Mutating a helical minibinder against an RCK C-terminal domain-containing protein

The site on this target, an RCK C-terminal domain-containing protein from Alphaproteobacteria, combines two kinds of chemistry. A helix displays phenylalanine, methionine and other nonpolar side chains, while the neighboring strands and loops mix nonpolar residues with acids and bases. A binder has to cover the greasy surface without cutting charged groups off from water and leaving them unpaired.

The target sequence is: MNAFTTAMNMIFADRNMAVDALWLAGGVGPGVAVRVIRKSPDEITPFGAGRILSETTRLDARIADLPTPAPGDLIRIGAEDFILQGEPKLDRERLIWSLDTRPA

The starting binder, 66 residues long, is: SKKEKQMALTKLIIRLQISKLKNKIRKLKKTLKKAKKKGLKTIVETLEFNIKIYQIIVKELEKELQ

Modelled complex:
């Protein structure tokens, strides 16, 4: 296992960094459990009362957990639904999807 | 006293958490250098974001020891 995979697995296993979510391909069905990292301006401020920028949310997911993301897919985090918009971006090591989303 | 013993235990736990987080930061910074040398932009962005979060958590925990 290379150093990048080891680092990503450490981060995605950490409950301070990643959260449990459901991936619904095409926005339908029961969903598949995945771990995602929520990257928004408010995620840098652990104070909690920060402003939510609801226009877009960026999510990171491991390719092993989320092999075939596509525009229109739904990511559910608790009571919040996010719709993938645009093509998911994959790093050159083929480890991490970078997902642009909009609120559903 | 019982209160003093509980405070000492709480601070020991905090110090252990700080040590574990600092080790994670050190390992991630080494990996970050490698990712930058290879130009792996998405991995670099993910590493930088999470290192910042770990650093913030460490600073908050250090305040609780003051």
């Amino acid at each position: 296992m290379n150093a990048f995979t080891t680092a990503m697995n450490m981060i995605f296993a950490d409950r301070n960094m990643a959260v449990d979510a459901l991936w619904l391909a095409g926005g339908v069905g029961p969903g598949v459990a995945v771990r995602v990292i929520r990257k928004s301006p408010d995620e840098i401020t652990p104070f909690g009362a920060g402003r939510i920028l609801s226009e877009t949310t960026r999510l990171d997911a491991r390719i092993a957990d989320l092999p075939t993301p596509a525009p229109g897919d739904l990511i559910r985090i608790g009571a919040e639904d996010f719709i993938l918009q645009g093509e998911p971006k994959l790093d050159r090591e083929r480890l991490i999807w970078s997902l642009d989303t909009r609120p559903a | 006293s019982k209160k003093e013993k509980q405070m000492a235990l709480t601070k020991l736990i905090i110090r252990l958490q700080i040590s574990k987080l600092k080790n994670k930061i050190r390992k991630l910074k080494k990996t970050l250098k490698k990712a930058k040398k290879k130009g792996l932009k998405t991995i670099v962005e993910t590493l930088e974001f999470n290192i910042k979060i770990y650093q913030i958590i460490v600073k908050e925990l250090e305040k609780e020891l003051q």

The binder meets the target with two helices and the loop between them. All structures and changes in binding described here are computed, and none is measured. Each variant is made from the current lead, initially the starting design, and compared with it.

The first variant, T42V/I43V, alters the beginning of the binder's second helix, where T42 touches target D91 and I96, and I43 touches target F4, D91 and E93. Predicted affinity is about the same, so neither mutation is kept. V42 adds target S98, while V43 trades its packing contacts for a backbone hydrogen bond to D91. A gain and a loss may be cancelling.

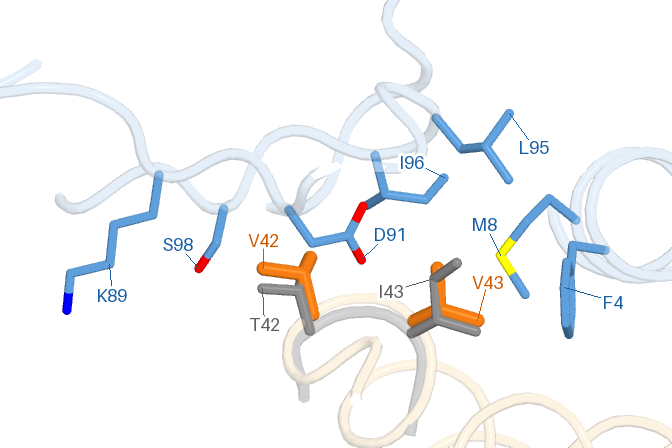
T42V/I43V near target F4, D91, I96 and S98, with old side chains gray, new ones orange and target residues blue. These views use one predicted model apiece and draw its polar contacts as dashes; the description keeps to bonds found in a majority of the models.

In T46Y/I53F, aromatic rings replace binder T46, which touches target M8 and hydrogen-bonds to D60, and I53, which rests on target M17. Predicted binding is essentially unchanged, and the lead stays. Y46 keeps both partners and adds target I11 and I37, while F53 shifts to target N16. Losses elsewhere, including the salt bridge from binder K24 to target D14, may offset the added packing.

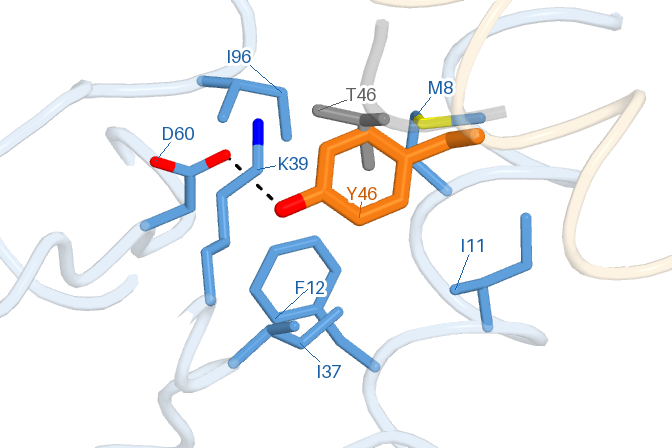
T46Y with target M8, I11, I37 and D60.

K24N/A35Y changes the first helix. Binder K24 lies against target M10 and forms that salt bridge, and A35 touches target F4. Predicted affinity is far lower, and the binder can no longer be placed reliably on the target. A lost charge pair or crowding of F4 could be responsible, but the two cannot be separated here.

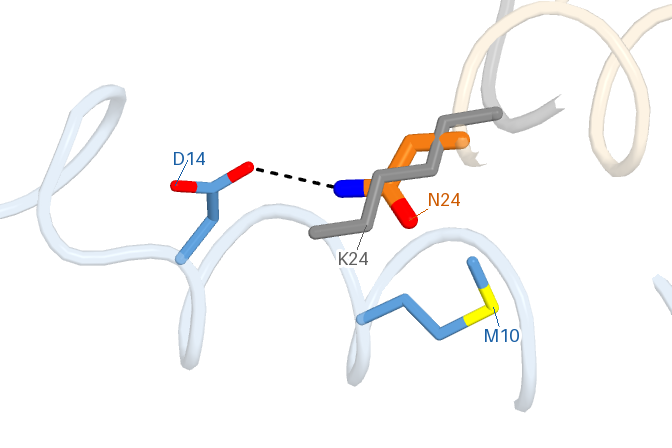
K24N beside target M10 and D14.

N50W puts tryptophan in the second helix, where the asparagine sits against target I11 and M17. The variant underperforms by a wide margin in silico. No trustworthy complex emerges, so it is only an inference that the ring is too large for the space.

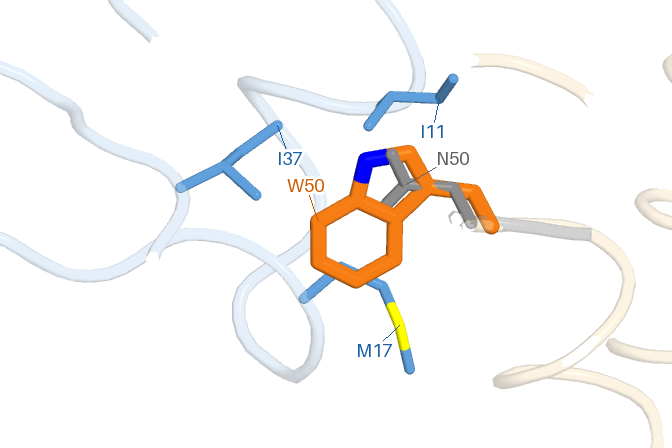
N50W with target I11, M17 and I37.

Binder T31, in the first helix, touches target F4 and A7. With T31F, predicted binding is weaker and the docking is uncertain. Phenylalanine matches the nonpolar character of these neighbors, but helices that already lie close may leave it no room.

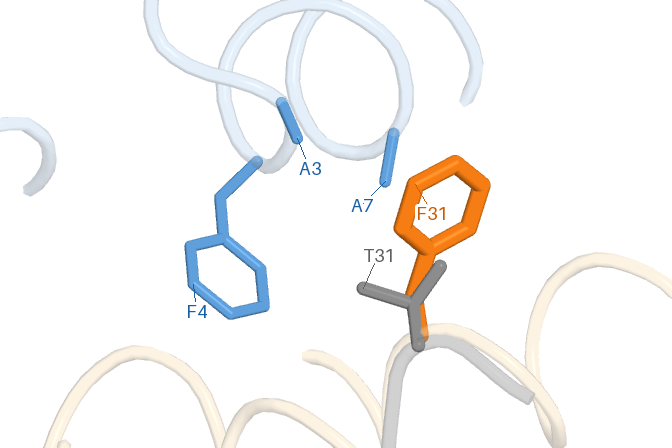
T31F alongside target A3, F4 and A7.

I57L exchanges isomers far along the second helix, where binder I57 meets target N16. Predicted affinity holds level, and I57 is retained. Leucine makes the same contact, suggesting that the branching point matters little here.

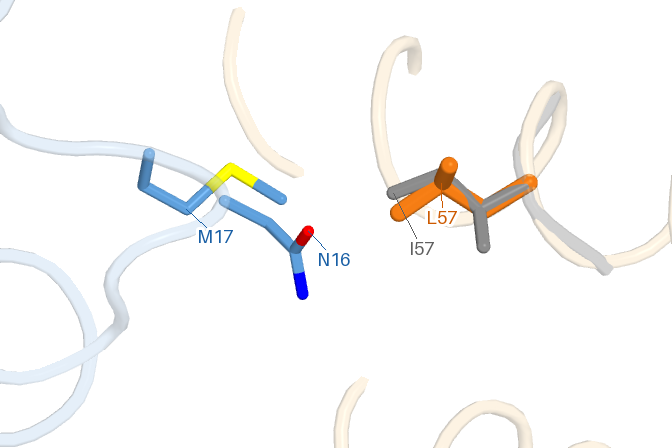
I57L next to target N16 and M17.

T46K introduces a positive charge where the binder's threonine touches target M8 and hydrogen-bonds to D60. Predicted binding is much weaker, with no dependable bound arrangement. Since the larger tyrosine is accommodated, size alone is an unlikely cause. Partly burying a charge near M8 may cost more than any pairing with D60 returns.

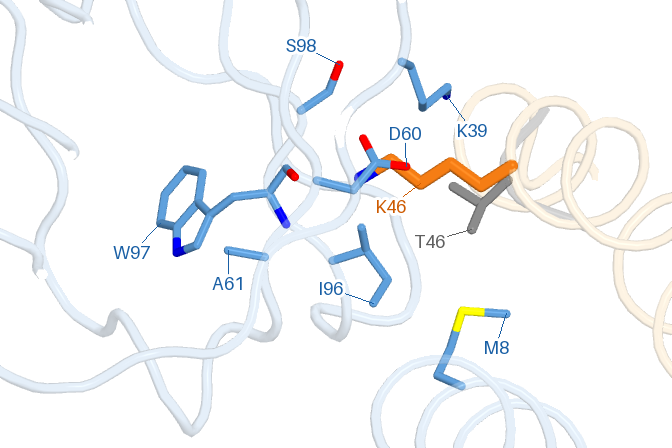
T46K laid onto the earlier design's pose, near target M8, K39, D60 and I96.

K38Y/Y54V involves both helices. Binder K38 touches target F4 and makes a backbone hydrogen bond to R92, while Y54 lies against target D14 and M17 and hydrogen-bonds to D14. The pair underperforms in silico and leaves the interface unresolved. Valine lacks the reach and hydroxyl of Y54, a plausible cost, although the ring at 38 may contribute.

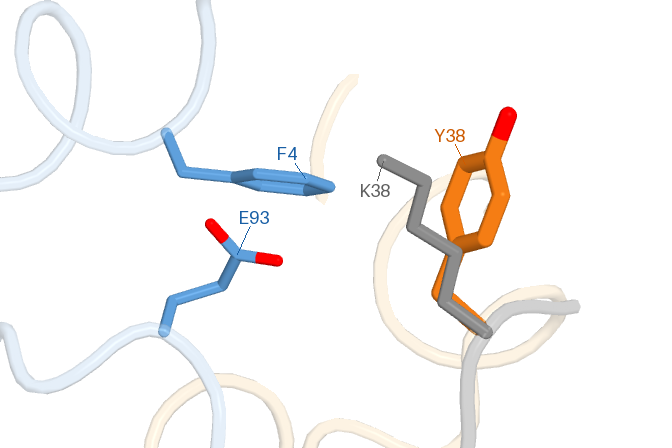
K38Y with target F4 and E93.

K38E reverses the charge of that same binder lysine beside target F4 and R92. There is no appreciable change in predicted affinity, so K38 remains. Glutamate preserves the F4 contact and the backbone hydrogen bond, despite approaching the like charge of target E93. Neither interaction needs a positive tip, which probably explains the tolerance.

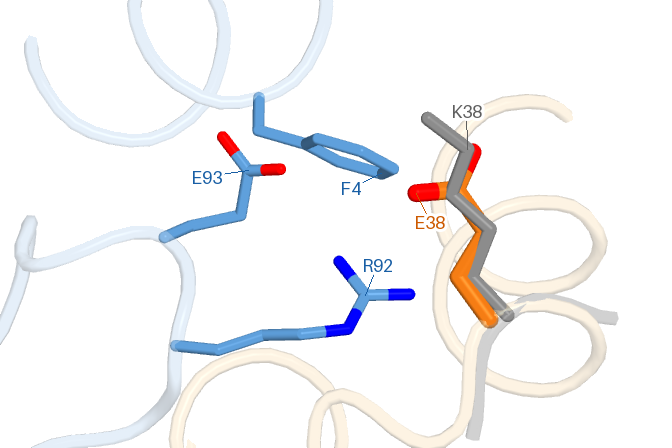
K38E among target F4, R92 and E93.

N50F places phenylalanine where the binder's asparagine meets target I11 and M17. Predicted affinity is lower, and the binder's position is poorly defined. The penalty is milder than with tryptophan, consistent with a tight space that penalizes larger rings more.

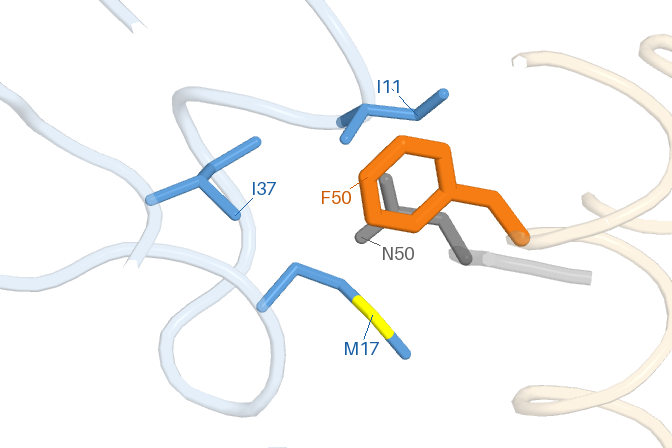
N50F near target I11, M17 and I37.

F49Y/N50W adds a hydroxyl to binder F49, which lies on target I37 and K39, and again replaces N50 beside target I11 and M17. Predicted binding is far weaker, and no reliable contacts can be read. N50W alone does similar damage, so little can be concluded about Y49.

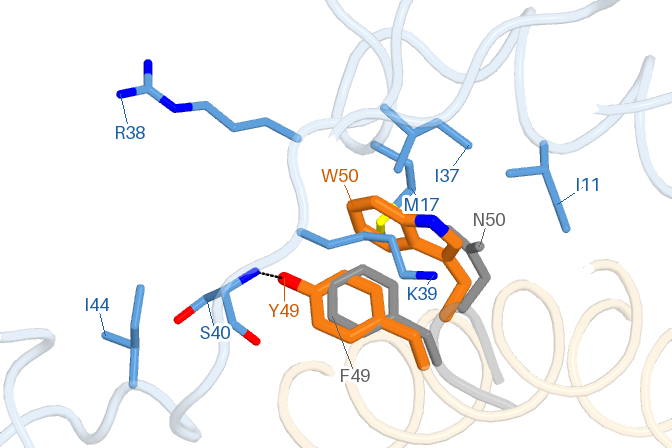
F49Y/N50W with target I11, M17, I37 and K39.

L28V/A35L shortens binder L28, which touches target A7, M10 and I11, and enlarges A35 against target F4. In silico it underperforms badly, without settling into a credible complex. Valine might leave a gap, leucine might crowd F4, or both.

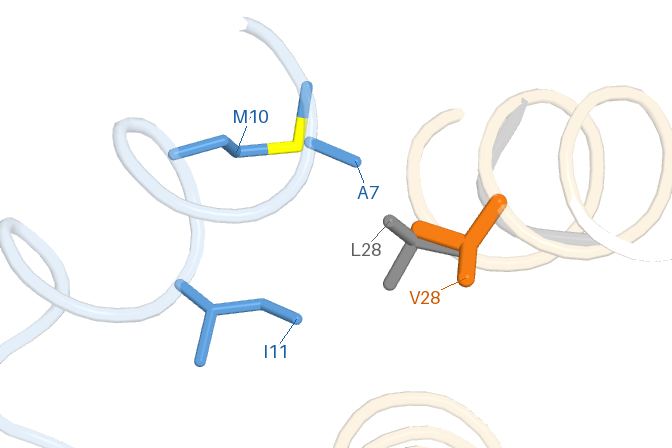
L28V laid onto the earlier design's pose, beside target A7, M10 and I11.

In the binder's loop, L40 touches target F4, R92 and E93, and in its second helix L47 touches target M8. L40K/L47I gives much lower predicted affinity and an uncertain placement. Either a charge beside F4 or a differently branched side chain against M8 could disturb the nonpolar packing.

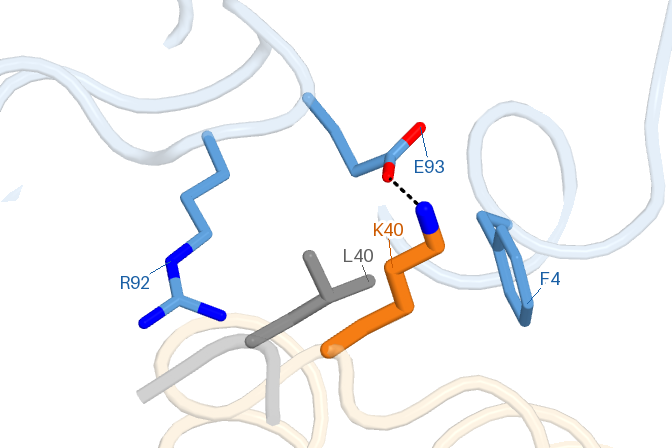
L40K near target F4, R92 and E93.

A35D/I56F puts an acid where binder A35 meets target F4, and a ring where I56 meets target I44. Predicted binding is again far weaker, with no clear bound structure. A carboxylate against phenylalanine is a likely liability, though I56F cannot be excluded.

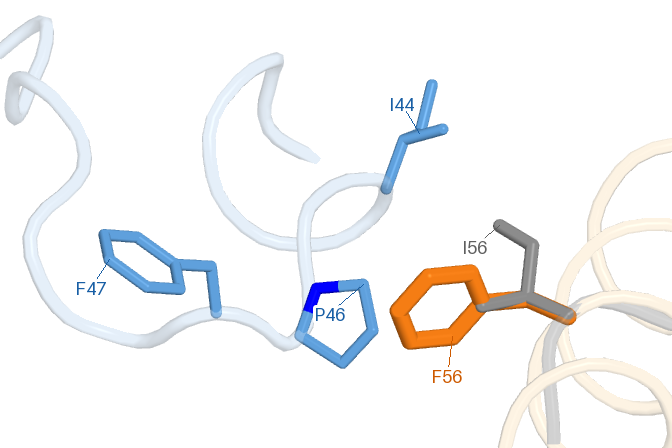
I56F laid onto the earlier design's pose, with target I44, P46 and F47.

T42I replaces the binder threonine that touches target D91 and I96. Predicted affinity is far higher, and this variant becomes the current lead. I42 keeps those partners, adds target L90 and S98, and forms a backbone hydrogen bond to D91. Binder I43 also swaps its packing against D91 for a backbone hydrogen bond, and L40 now touches D91. The earlier valine pair shares several of these changes, so the difference may lie in reaching L90, in the hydrogen bond from position 42, or in keeping I43.

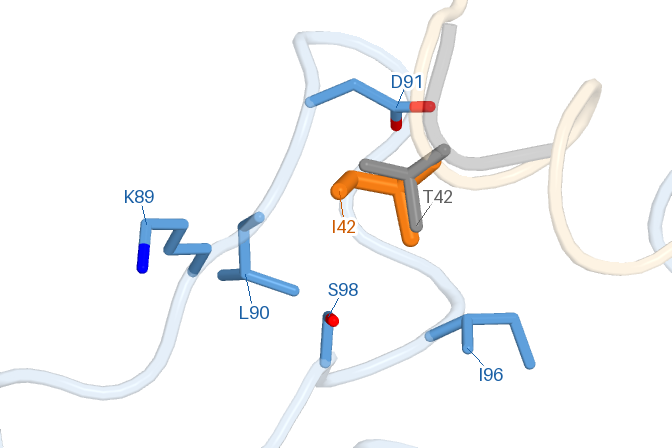
T42I amid target K89, L90, D91, I96 and S98.

K34G, made with I42 in place, removes a first-helix side chain that rests on target F4. It underperforms the current lead in silico. Glycine only grazes F4, and binder I42 loses its hydrogen bond to target D91, though it gains contact with K89. Reduced cover of F4 and a more flexible helix are both plausible causes.

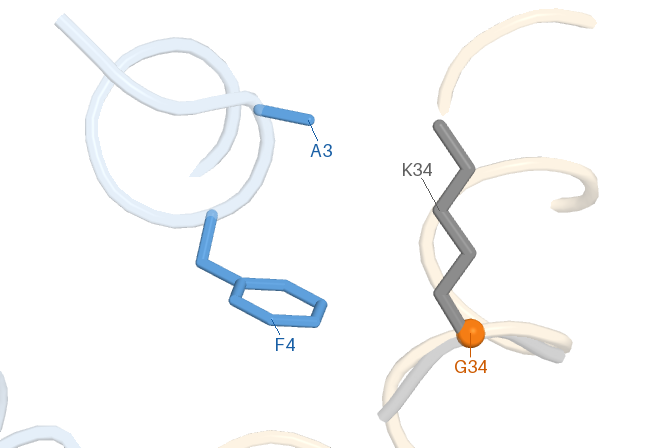
K34G beside target A3 and F4.

K3F changes a lysine near the binder's N terminus that has no persistent contact with the target. Predicted binding stays where it is, and the mutation is dropped. Phenylalanine finds no lasting partner either, presumably because it lies too far from the interface.

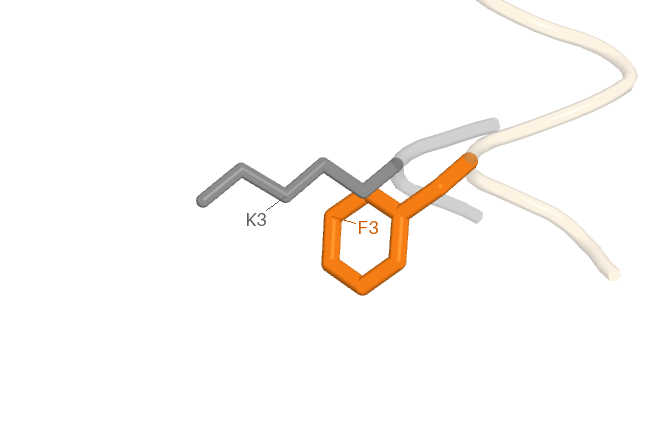
K3F, with no target residue close enough to be drawn.

T46V swaps a hydroxyl for a methyl group where binder T46 touches target M8 and hydrogen-bonds to D60. The variant matches the current lead in silico and is not adopted. Valine touches both residues without the hydrogen bond, and binder T31 loses contact with target A7. That bond apparently contributes little net benefit, perhaps because water can satisfy the same groups.

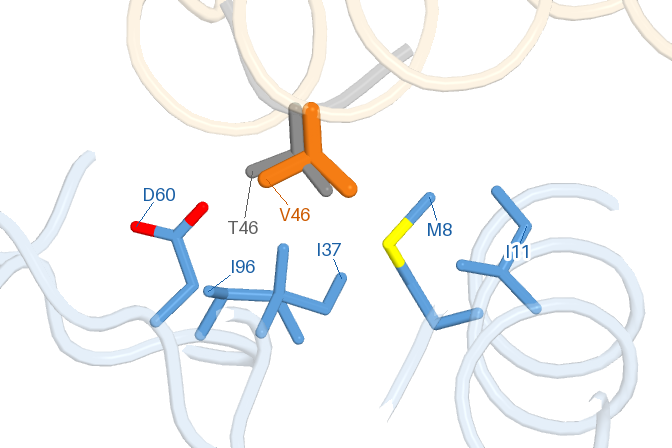
T46V with target M8, I11, I37 and D60.

F49W/I53L enlarges the binder ring lying on target I37 and K39 and reshapes the side chain on target M17. Predicted binding is stronger, and both mutations are carried forward. W49 keeps K39 but loses I37, and L53 still touches M17. These contacts do not explain the gain, and neither mutation can be credited alone.

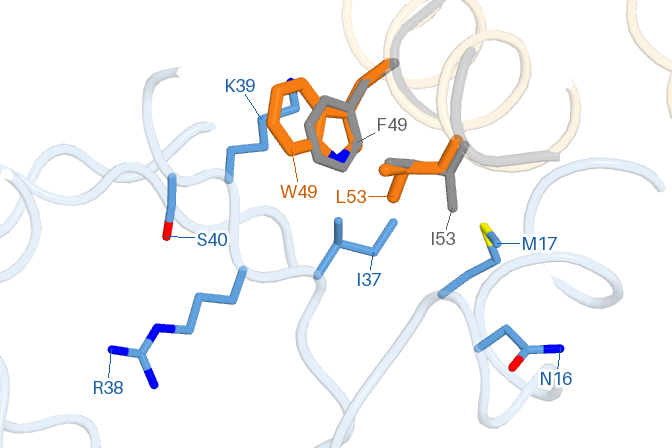
F49W/I53L near target N16, M17, I37 and K39.

The best design overall is T42I/F49W/I53L, with a confidently modelled interface and far higher predicted affinity than the starting binder. Its sequence is: SKKEKQMALTKLIIRLQISKLKNKIRKLKKTLKKAKKKGLKIIVETLEWNIKLYQIIVKELEKELQ

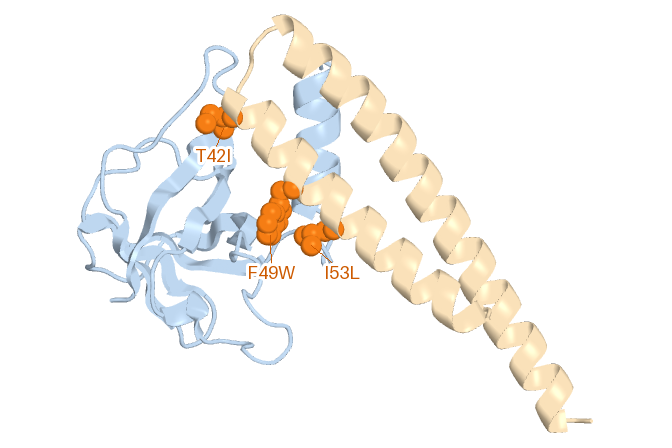
The whole final complex, with the target pale blue, the binder pale orange and the side chains changed by T42I/F49W/I53L as orange spheres.

The predictions favor a binder that fits closely around the target's nonpolar helix. Binder T31, K34, A35, K38, L40 and I43 surround target F4, while binder L28, T46, L47 and N50 cover target M8, M10 and I11. Binder K24 and Y54 supply polar partners for target D14. The clearest gain comes from isoleucine at binder position 42, against the target loop around L90 and D91. Tryptophan at 49 and leucine at 53 are favored as a pair, facing target K39 and M17.

The predictions leave room for other uncharged residues at binder position 46, either charge at 38 and leucine at 57. They disfavor aromatic rings at 31 and 50, lysine at 46 and glycine at 34. Less certainly, because the evidence comes from paired mutations, they favor keeping 35 small and retaining leucine at 28, 40 and 47.